Designing a minibinder against a Burkholderia DUF2280 protein

The target is a DUF2280 domain-containing protein from Burkholderia, possibly just one domain of it. Its site is largely helical, mixing hydrophobic side chains with charged and polar ones.

Target sequence: MAALPDTIKVYIVQSLACFDTISRTAKAVRDEFDVEVSPQQCERYDPTKRGGATLSKKYREIFECTREKFLTDTPASACRTERCACVRSTAPSRRRSGATTCR

Starting binder, 90 residues: SEEEREKIFERVEKKLKSYGFSEEASKEIVKELKKELKSEKEIREIAKRGGKFFLLMLRILKKYKKEYGEDISDIDIFILIQLIRLIFLQ

In silico complex, binder last:
């Protein structure tokens, strides 16, 4: 029973926010950090998944900001491997709130 | 090619400045990255190693944030690392 270092937690969160798969993320953690993580552990860091519903505010914010900037800063490549991903994966916009939106 | 490598680092320098690194810090960060990654091939290869790339960039960005007293949040540092990785993979 070992707690993951914050550095690895951030790596997992950001990889998933940039649409990497859980499998590739877990493999990279094992191969490059020498730390074993299960797919279930990785899923805890994706707040769009059932396993990630209780992700702490700190990591949820990192996920949301990373994904927002990823979507904003990558449209110039225009390579559509997941055709409607940007449009359909856009979270419902808040009609009256947006207080902690990343820039 | 050497021309592509220079374009990559120009884009990196611009991204660093847009996230709050001073021009001086951004140039020093790029200089240190150039010492680590001497060819376009090395740039592409490290970017494929997501964990190694993350560790390299975290070390360098945190070093220069501290050395130059930059007021950049940890969240912005983490996001910047991923954006630079995308530049390297282009």
């Amino acid at each position: 029973m070992a707690a993951l270092p914050d550095t690895i937690k951030v790596y997992i969160v950001q990889s998933l926010a940039c649409f990497d798969t859980i499998s590739r993320t877990a493999k990279a953690v094992r191969d490059e950090f020498d730390v074993e993580v299960s797919p279930q552990q990785c899923e805890r860091y994706d707040p769009t998944k059932r396993g990630g519903a209780t992700l702490s505010k700190k990591y949820r914010e990192i996920f949301e900001c990373t994904r927002e900037k990823f979507l904003t800063d990558t449209p110039a490549s225009a390579c559509r491997t997941e055709r409607c991903a940007c449009v359909r994966s856009t979270a419902p916009s808040r009609r009256r709130s947006g207080a902690t939106t990343c820039r | 090619s050497e021309e592509e490598r220079e374009k990559i680092f120009e884009r990196v320098e611009k991204k660093l400045k847009s996230y709050g690194f001073s021009e001086e810090a951004s140039k020093e960060i790029v200089k240190e990255l150039k010492k680590e990654l001497k060819s376009e091939k090395e740039i592409r290869e490290i970017a494929k190693r997501g964990g190694k790339f993350f560790l390299l960039m975290l070390r360098i960005l945190k070093k220069y944030k501290k050395e130059y007293g930059e007021d950049i949040s940890d969240i912005d540092i983490f996001i910047l690392i991923q954006l630079i990785r995308l530049i390297f993979l282009q």

All structures and effects on binding here are a model's presumably reasonable guesses, not measurements.

The starting binder relies mainly on two helices. Helix 4 lies against the target's Thr7, Val10, Tyr11, Glu32 and Phe33, while helix 5 meets the target's Val10, Gln14, Cys18 and the stretch from Ile62 to Asp73. Each candidate is a mutated copy of the parent, the best binder so far, and is compared with it.

The first candidate, I75V, shortens a helix 5 isoleucine that rests on the target's Ile62 and Cys65. Predicted affinity is about the same, and the parent stays. Valine only grazes those residues, and binder Arg49 loses its salt bridge to target Glu32, so neither feature seems decisive here.

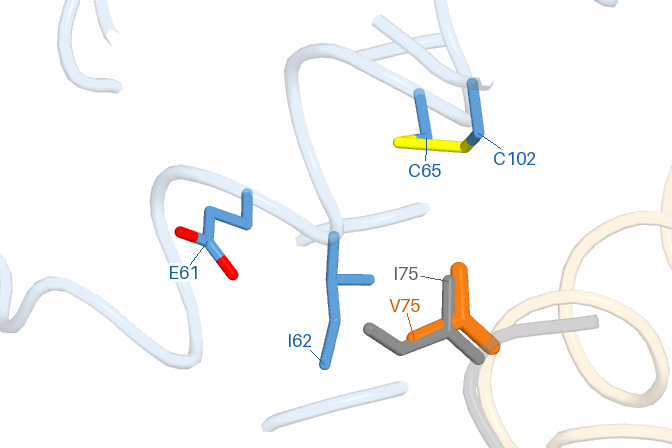
I75V near target Glu61, Ile62 and Cys65, with the old side chain gray, the new one orange and target residues blue. Dashes in these pictures mark polar contacts in a single prediction; the text follows the consensus of the predictions, so the two can differ.

F78Y adds a hydroxyl to a helix 5 ring that contacts the target's Val10, Gln14 and Ile62. This candidate comes out ahead in the prediction and becomes the parent. Tyr78 keeps the packing on Val10 and Ile62 and a backbone hydrogen bond to Gln14. Binder Gln82 gains its own hydrogen bond to Gln14, so the benefit may be indirect.

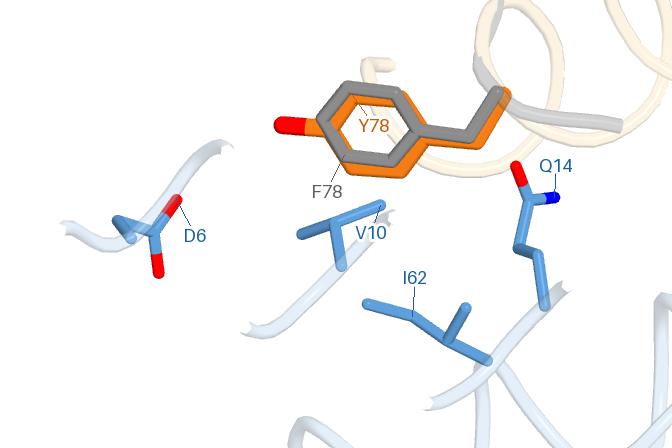
F78Y with target Asp6, Val10, Gln14 and Ile62.

In helix 4, L58F enlarges a leucine that just brushes target Thr7. Predicted affinity is lower, and leucine stays. The model cannot place this binder reliably, so its contacts are unknown; the ring may be too bulky for the space.

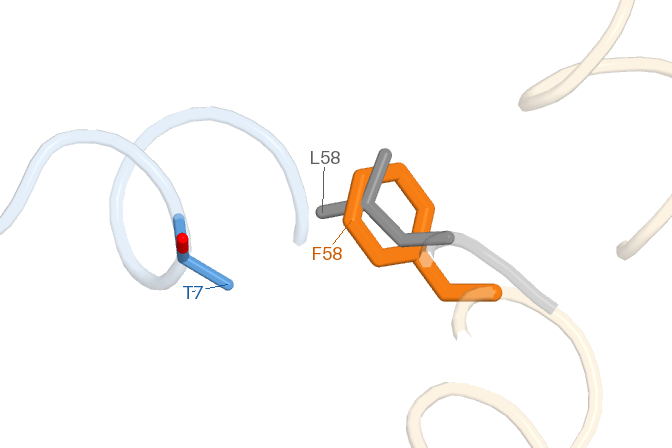
L58F beside target Thr7.

The next candidate combines F54V, Y78T and L86W. On the target, Phe54 of helix 4 covers Thr7, Val10 and Tyr11, while helix 5 sets Tyr78 against Val10 and Ile62, and Leu86 against Phe70 and Thr74. The combination is far inferior by the score and is dropped. No dependable complex emerges. Removing two aromatic rings plausibly hurts, but the three effects cannot be separated.

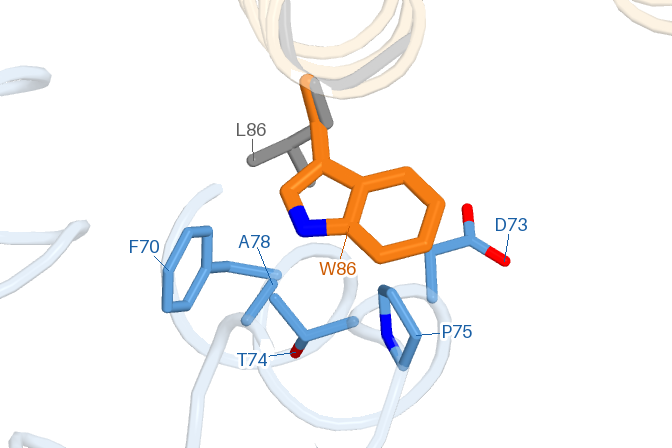
L86W laid onto the parent's pose, near target Phe70, Asp73 and Thr74.

I79Y, L83Y and L86V together alter helix 5, where Ile79 meets target Cys65 and Lys69, Leu83 meets target Asp73, and Leu86 meets target Phe70 and Thr74. The candidate comes out behind in the prediction and is set aside. Its placement is uncertain. The tyrosines might crowd the interface, though no single mutation can be blamed.

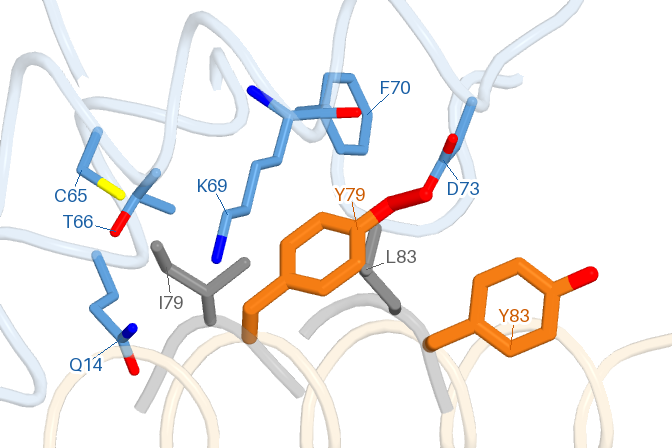
I79Y and L83Y with target Cys65, Thr66, Lys69 and Asp73.

L55N puts an amide in place of the helix 4 leucine lying against target Phe33. Predicted affinity is lower, so Leu55 remains. There is no trustworthy pose to inspect, but a polar group is probably a poor partner for a phenyl ring.

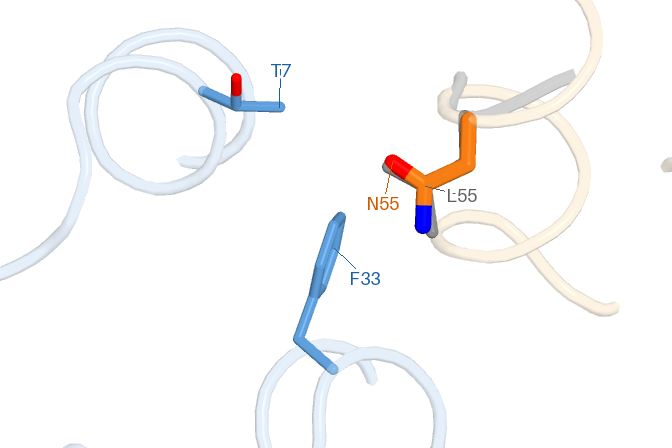
L55N with target Thr7 and Phe33.

Next door, F54N alone replaces the ring covering the target's Thr7, Val10 and Tyr11. It comes out far behind in the prediction and is discarded. The model settles on no clear binding mode, which suggests that this patch needs broad hydrophobic cover.

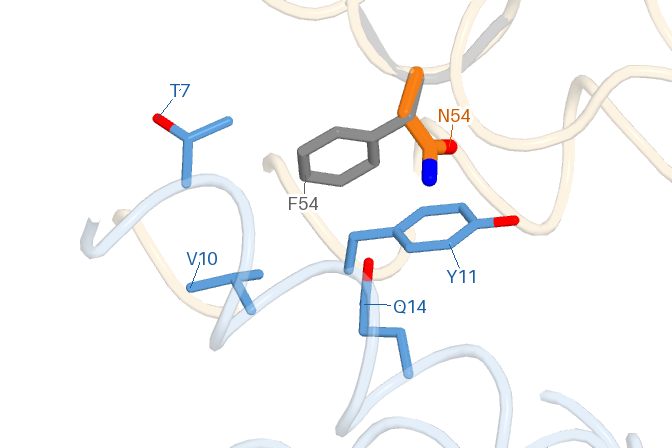
F54N laid onto the parent's pose, with target Thr7, Val10, Tyr11 and Gln14.

G50A adds a methyl group in the loop before helix 4, where glycine lightly touches target Tyr11 and Glu32. The result is inferior by the score, and glycine is kept. With the pose unresolved, we can only infer that the turn needs glycine's small size or backbone freedom.

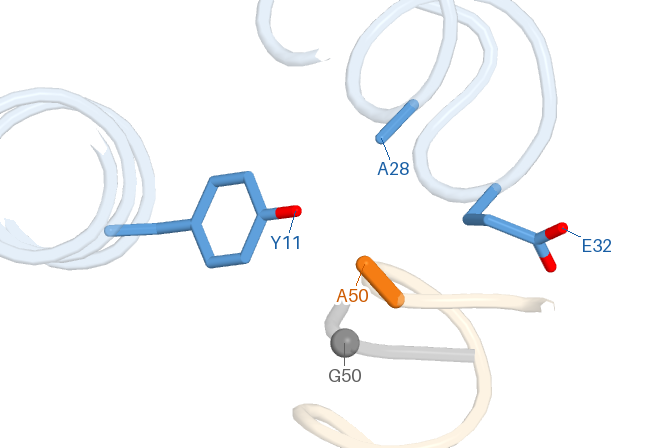
G50A near target Tyr11, Ala28 and Glu32.

In the same loop, R49E reverses the charge of an arginine resting on target Glu32. Predicted affinity is lower, and the parent stands. Repulsion between the two glutamates is a likely cause, although the modelled complex is too uncertain to show it.

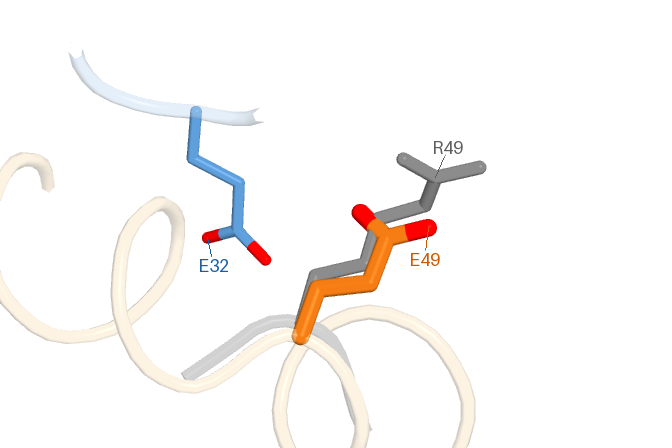
R49E beside target Glu32.

I75N returns to Ile75, which in this parent contacts target Glu61 and Cys65. The candidate comes out behind in the prediction and is not kept. It has no reliable placement. Since valine was tolerated, nonpolar character probably matters more here than exact size.

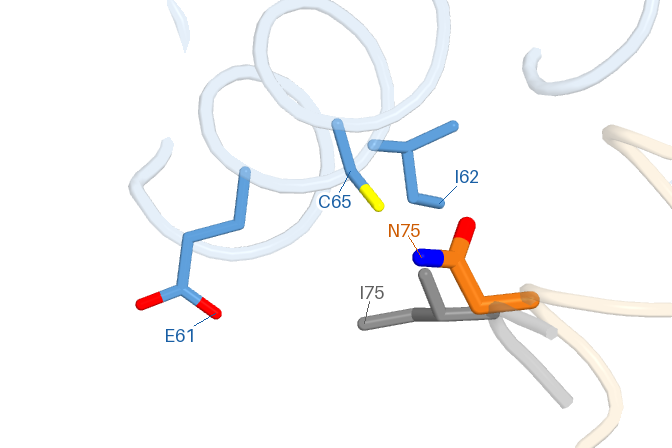
I75N with target Glu61, Ile62 and Cys65.

Q82F replaces a helix 5 glutamine that hydrogen-bonds to target Gln14 and lies against both it and Cys18. Predicted affinity is much higher, making this the new parent. Phe82 nestles among the target's Cys18, Thr66, Lys69 and Phe70, and burying a ring there probably outweighs the lost hydrogen bond. Elsewhere, binder Tyr19 now leans on target Arg103 and hydrogen-bonds to its backbone. The binder also gives up a salt bridge from Lys15 to target Asp73, and the packing of Lys52 on target Glu32 and of Phe54 on target Tyr11.

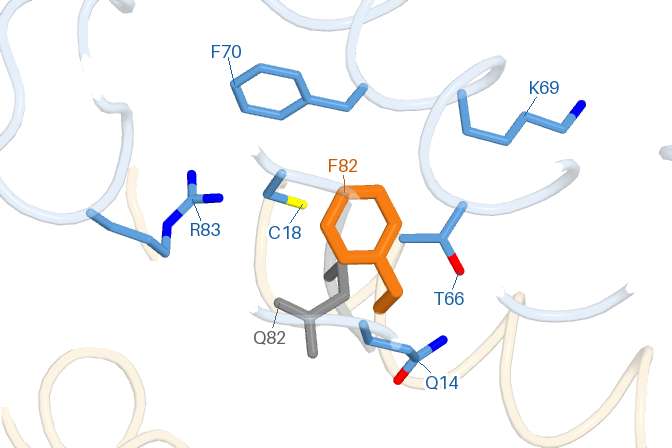
Q82F among target Gln14, Cys18, Thr66, Lys69 and Phe70.

R85D reverses the charge of a helix 5 arginine that only skims target Arg83. By the score it is far inferior, and Arg85 stays. No convincing pose results, and the old, faint contact does not explain so large an effect.

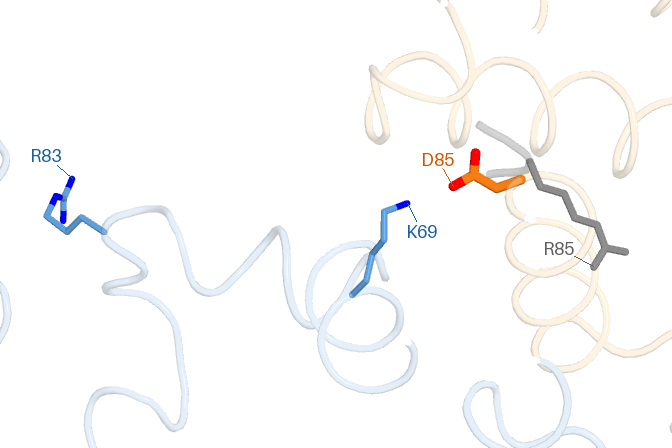
R85D near target Lys69 and Arg83.

A47L in helix 3 arrives together with D74E and L86M in helix 5. Neither Ala47 nor Asp74 touches the target consistently, and Leu86 now just grazes target Asp73 and Thr74. The trio comes out ahead in the prediction, and all three carry forward. Glu74 forms a salt bridge with target Lys58, despite sitting near the like charge of target Asp6, while Leu47 and Met86 make no lasting target contact. Binder Arg49 gains a backbone hydrogen bond to target Tyr11, and binder Ile75 reaches target Lys58. Glutamate's longer reach may help, but its share is not isolated.

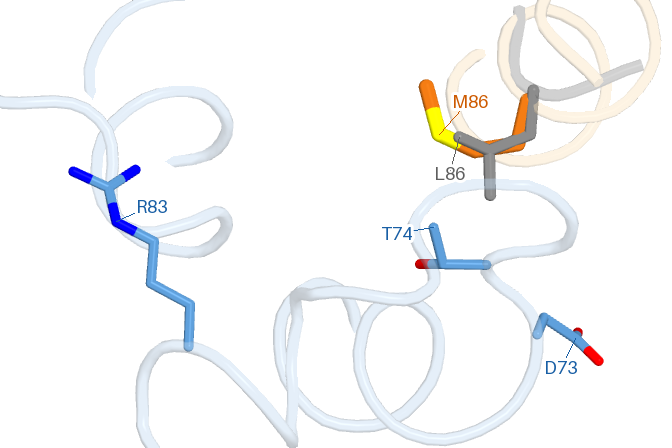
L86M with target Asp73, Thr74 and Arg83.

K52N changes a helix 4 lysine that holds target Glu32 through both a backbone hydrogen bond and a salt bridge. Predicted affinity is much lower, so lysine remains. Asparagine keeps only the backbone bond, which points to the charge pair as the important loss.

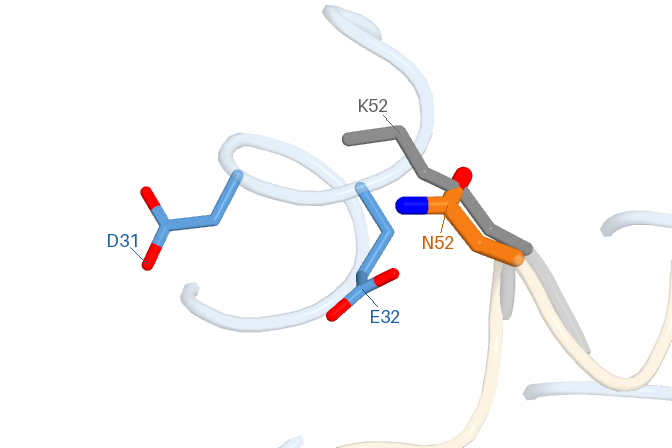
K52N beside target Asp31 and Glu32.

F54Y adds a hydroxyl to the ring now seated on target Thr7 and Val10. This candidate is inferior by the score and is dropped. Tyr54 lies against target Gln14 instead, binder Leu58 picks up target Thr7, and binder Ile79 loses target Thr66. As with asparagine, polarity seems to suit the original seat poorly.

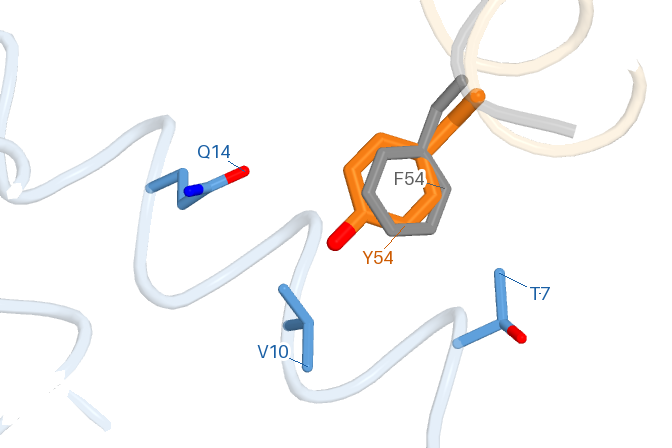
F54Y with target Thr7, Val10 and Gln14.

F82N puts a small amide where the ring meets the target's Cys18, Thr66, Lys69 and Phe70. It comes out far behind in the prediction, and Phe82 stays. The pose is indeterminate, but both amides tried here trail phenylalanine, consistent with a pocket that favors hydrophobic bulk.

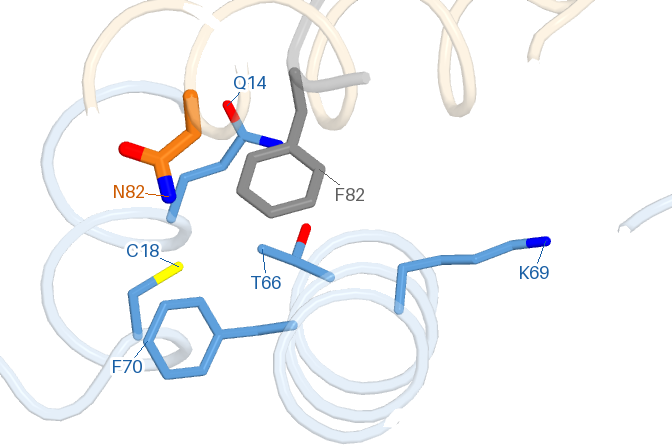
F82N among target Cys18, Thr66, Lys69 and Phe70.

Y78F removes the hydroxyl from Tyr78, which by now hydrogen-bonds to target Asp6 as well as contacting Val10, Gln14 and Ile62. Predicted affinity is essentially unchanged, and tyrosine is retained. Phenylalanine keeps everything except the Asp6 bond. The ring apparently does most of the work, and the hydroxyl's earlier advantage may depend on the surrounding sequence.

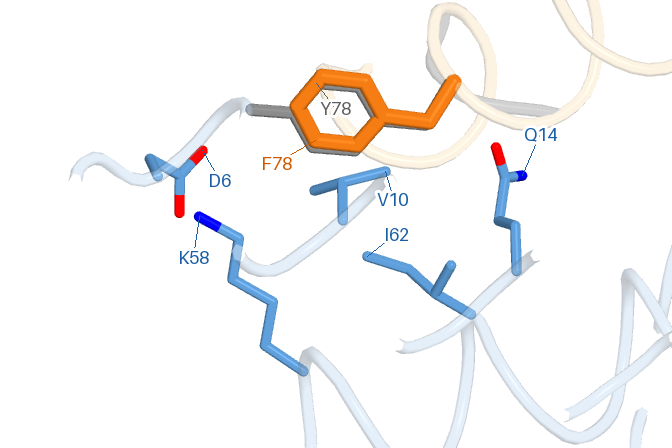
Y78F with target Asp6, Val10, Gln14 and Ile62.

L83E introduces an acid where a helix 5 leucine rests on target Lys69. The candidate comes out about level in the prediction, leaving the parent in place. Glu83 keeps that packing and adds a salt bridge to Lys69, while binder Ile79 trades target Thr66 for Ile62. The new charge pair may only repay the cost of shedding water.

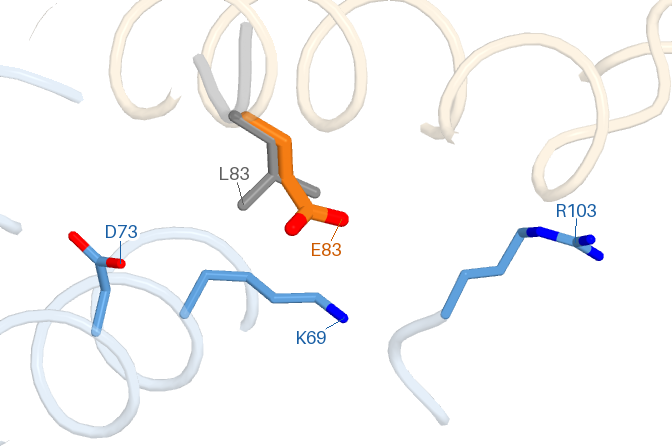
L83E near target Lys69, Asp73 and Arg103.

The best design overall carries A47L, D74E, F78Y, Q82F and L86M. Its predicted affinity is much higher than the starting binder's, and its interface is modelled with confidence.

Final sequence: SEEEREKIFERVEKKLKSYGFSEEASKEIVKELKKELKSEKEIREILKRGGKFFLLMLRILKKYKKEYGEDISEIDIYILIFLIRMIFLQ

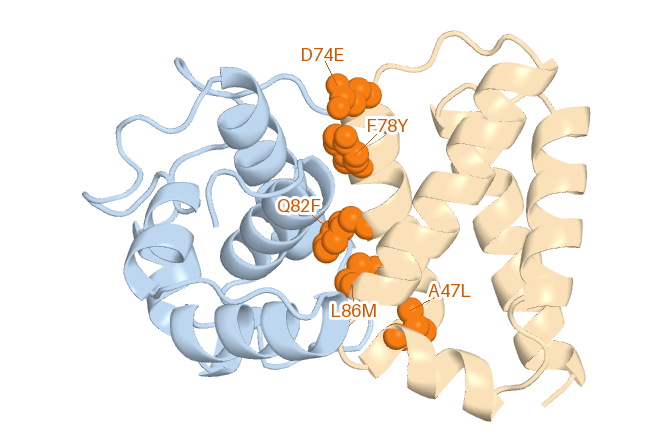
The whole final complex, with the target pale blue, the binder pale orange and side chains that differ from the start as orange spheres.

Against this target, the predictions favor an interface built on three binder rings: Phe54 on target Thr7 and Val10, tyrosine or phenylalanine at 78 on target Val10 and Ile62, and Phe82 among target Cys18, Thr66, Lys69 and Phe70. Nonpolar side chains support them, with leucine at 55 and isoleucine or valine at 75. Around this core, the predictions favor positive Arg49 and Lys52 facing the target's acidic Asp31 and Glu32, along with keeping Gly50 and Arg85. Binder Glu74 opposite target Lys58 may contribute, while binder position 83 accepts leucine or glutamate. They disfavor asparagine at binder positions 52, 54, 55, 75 and 82, acids at 49 and 85, tyrosine at 54, and added bulk at 50 or 58.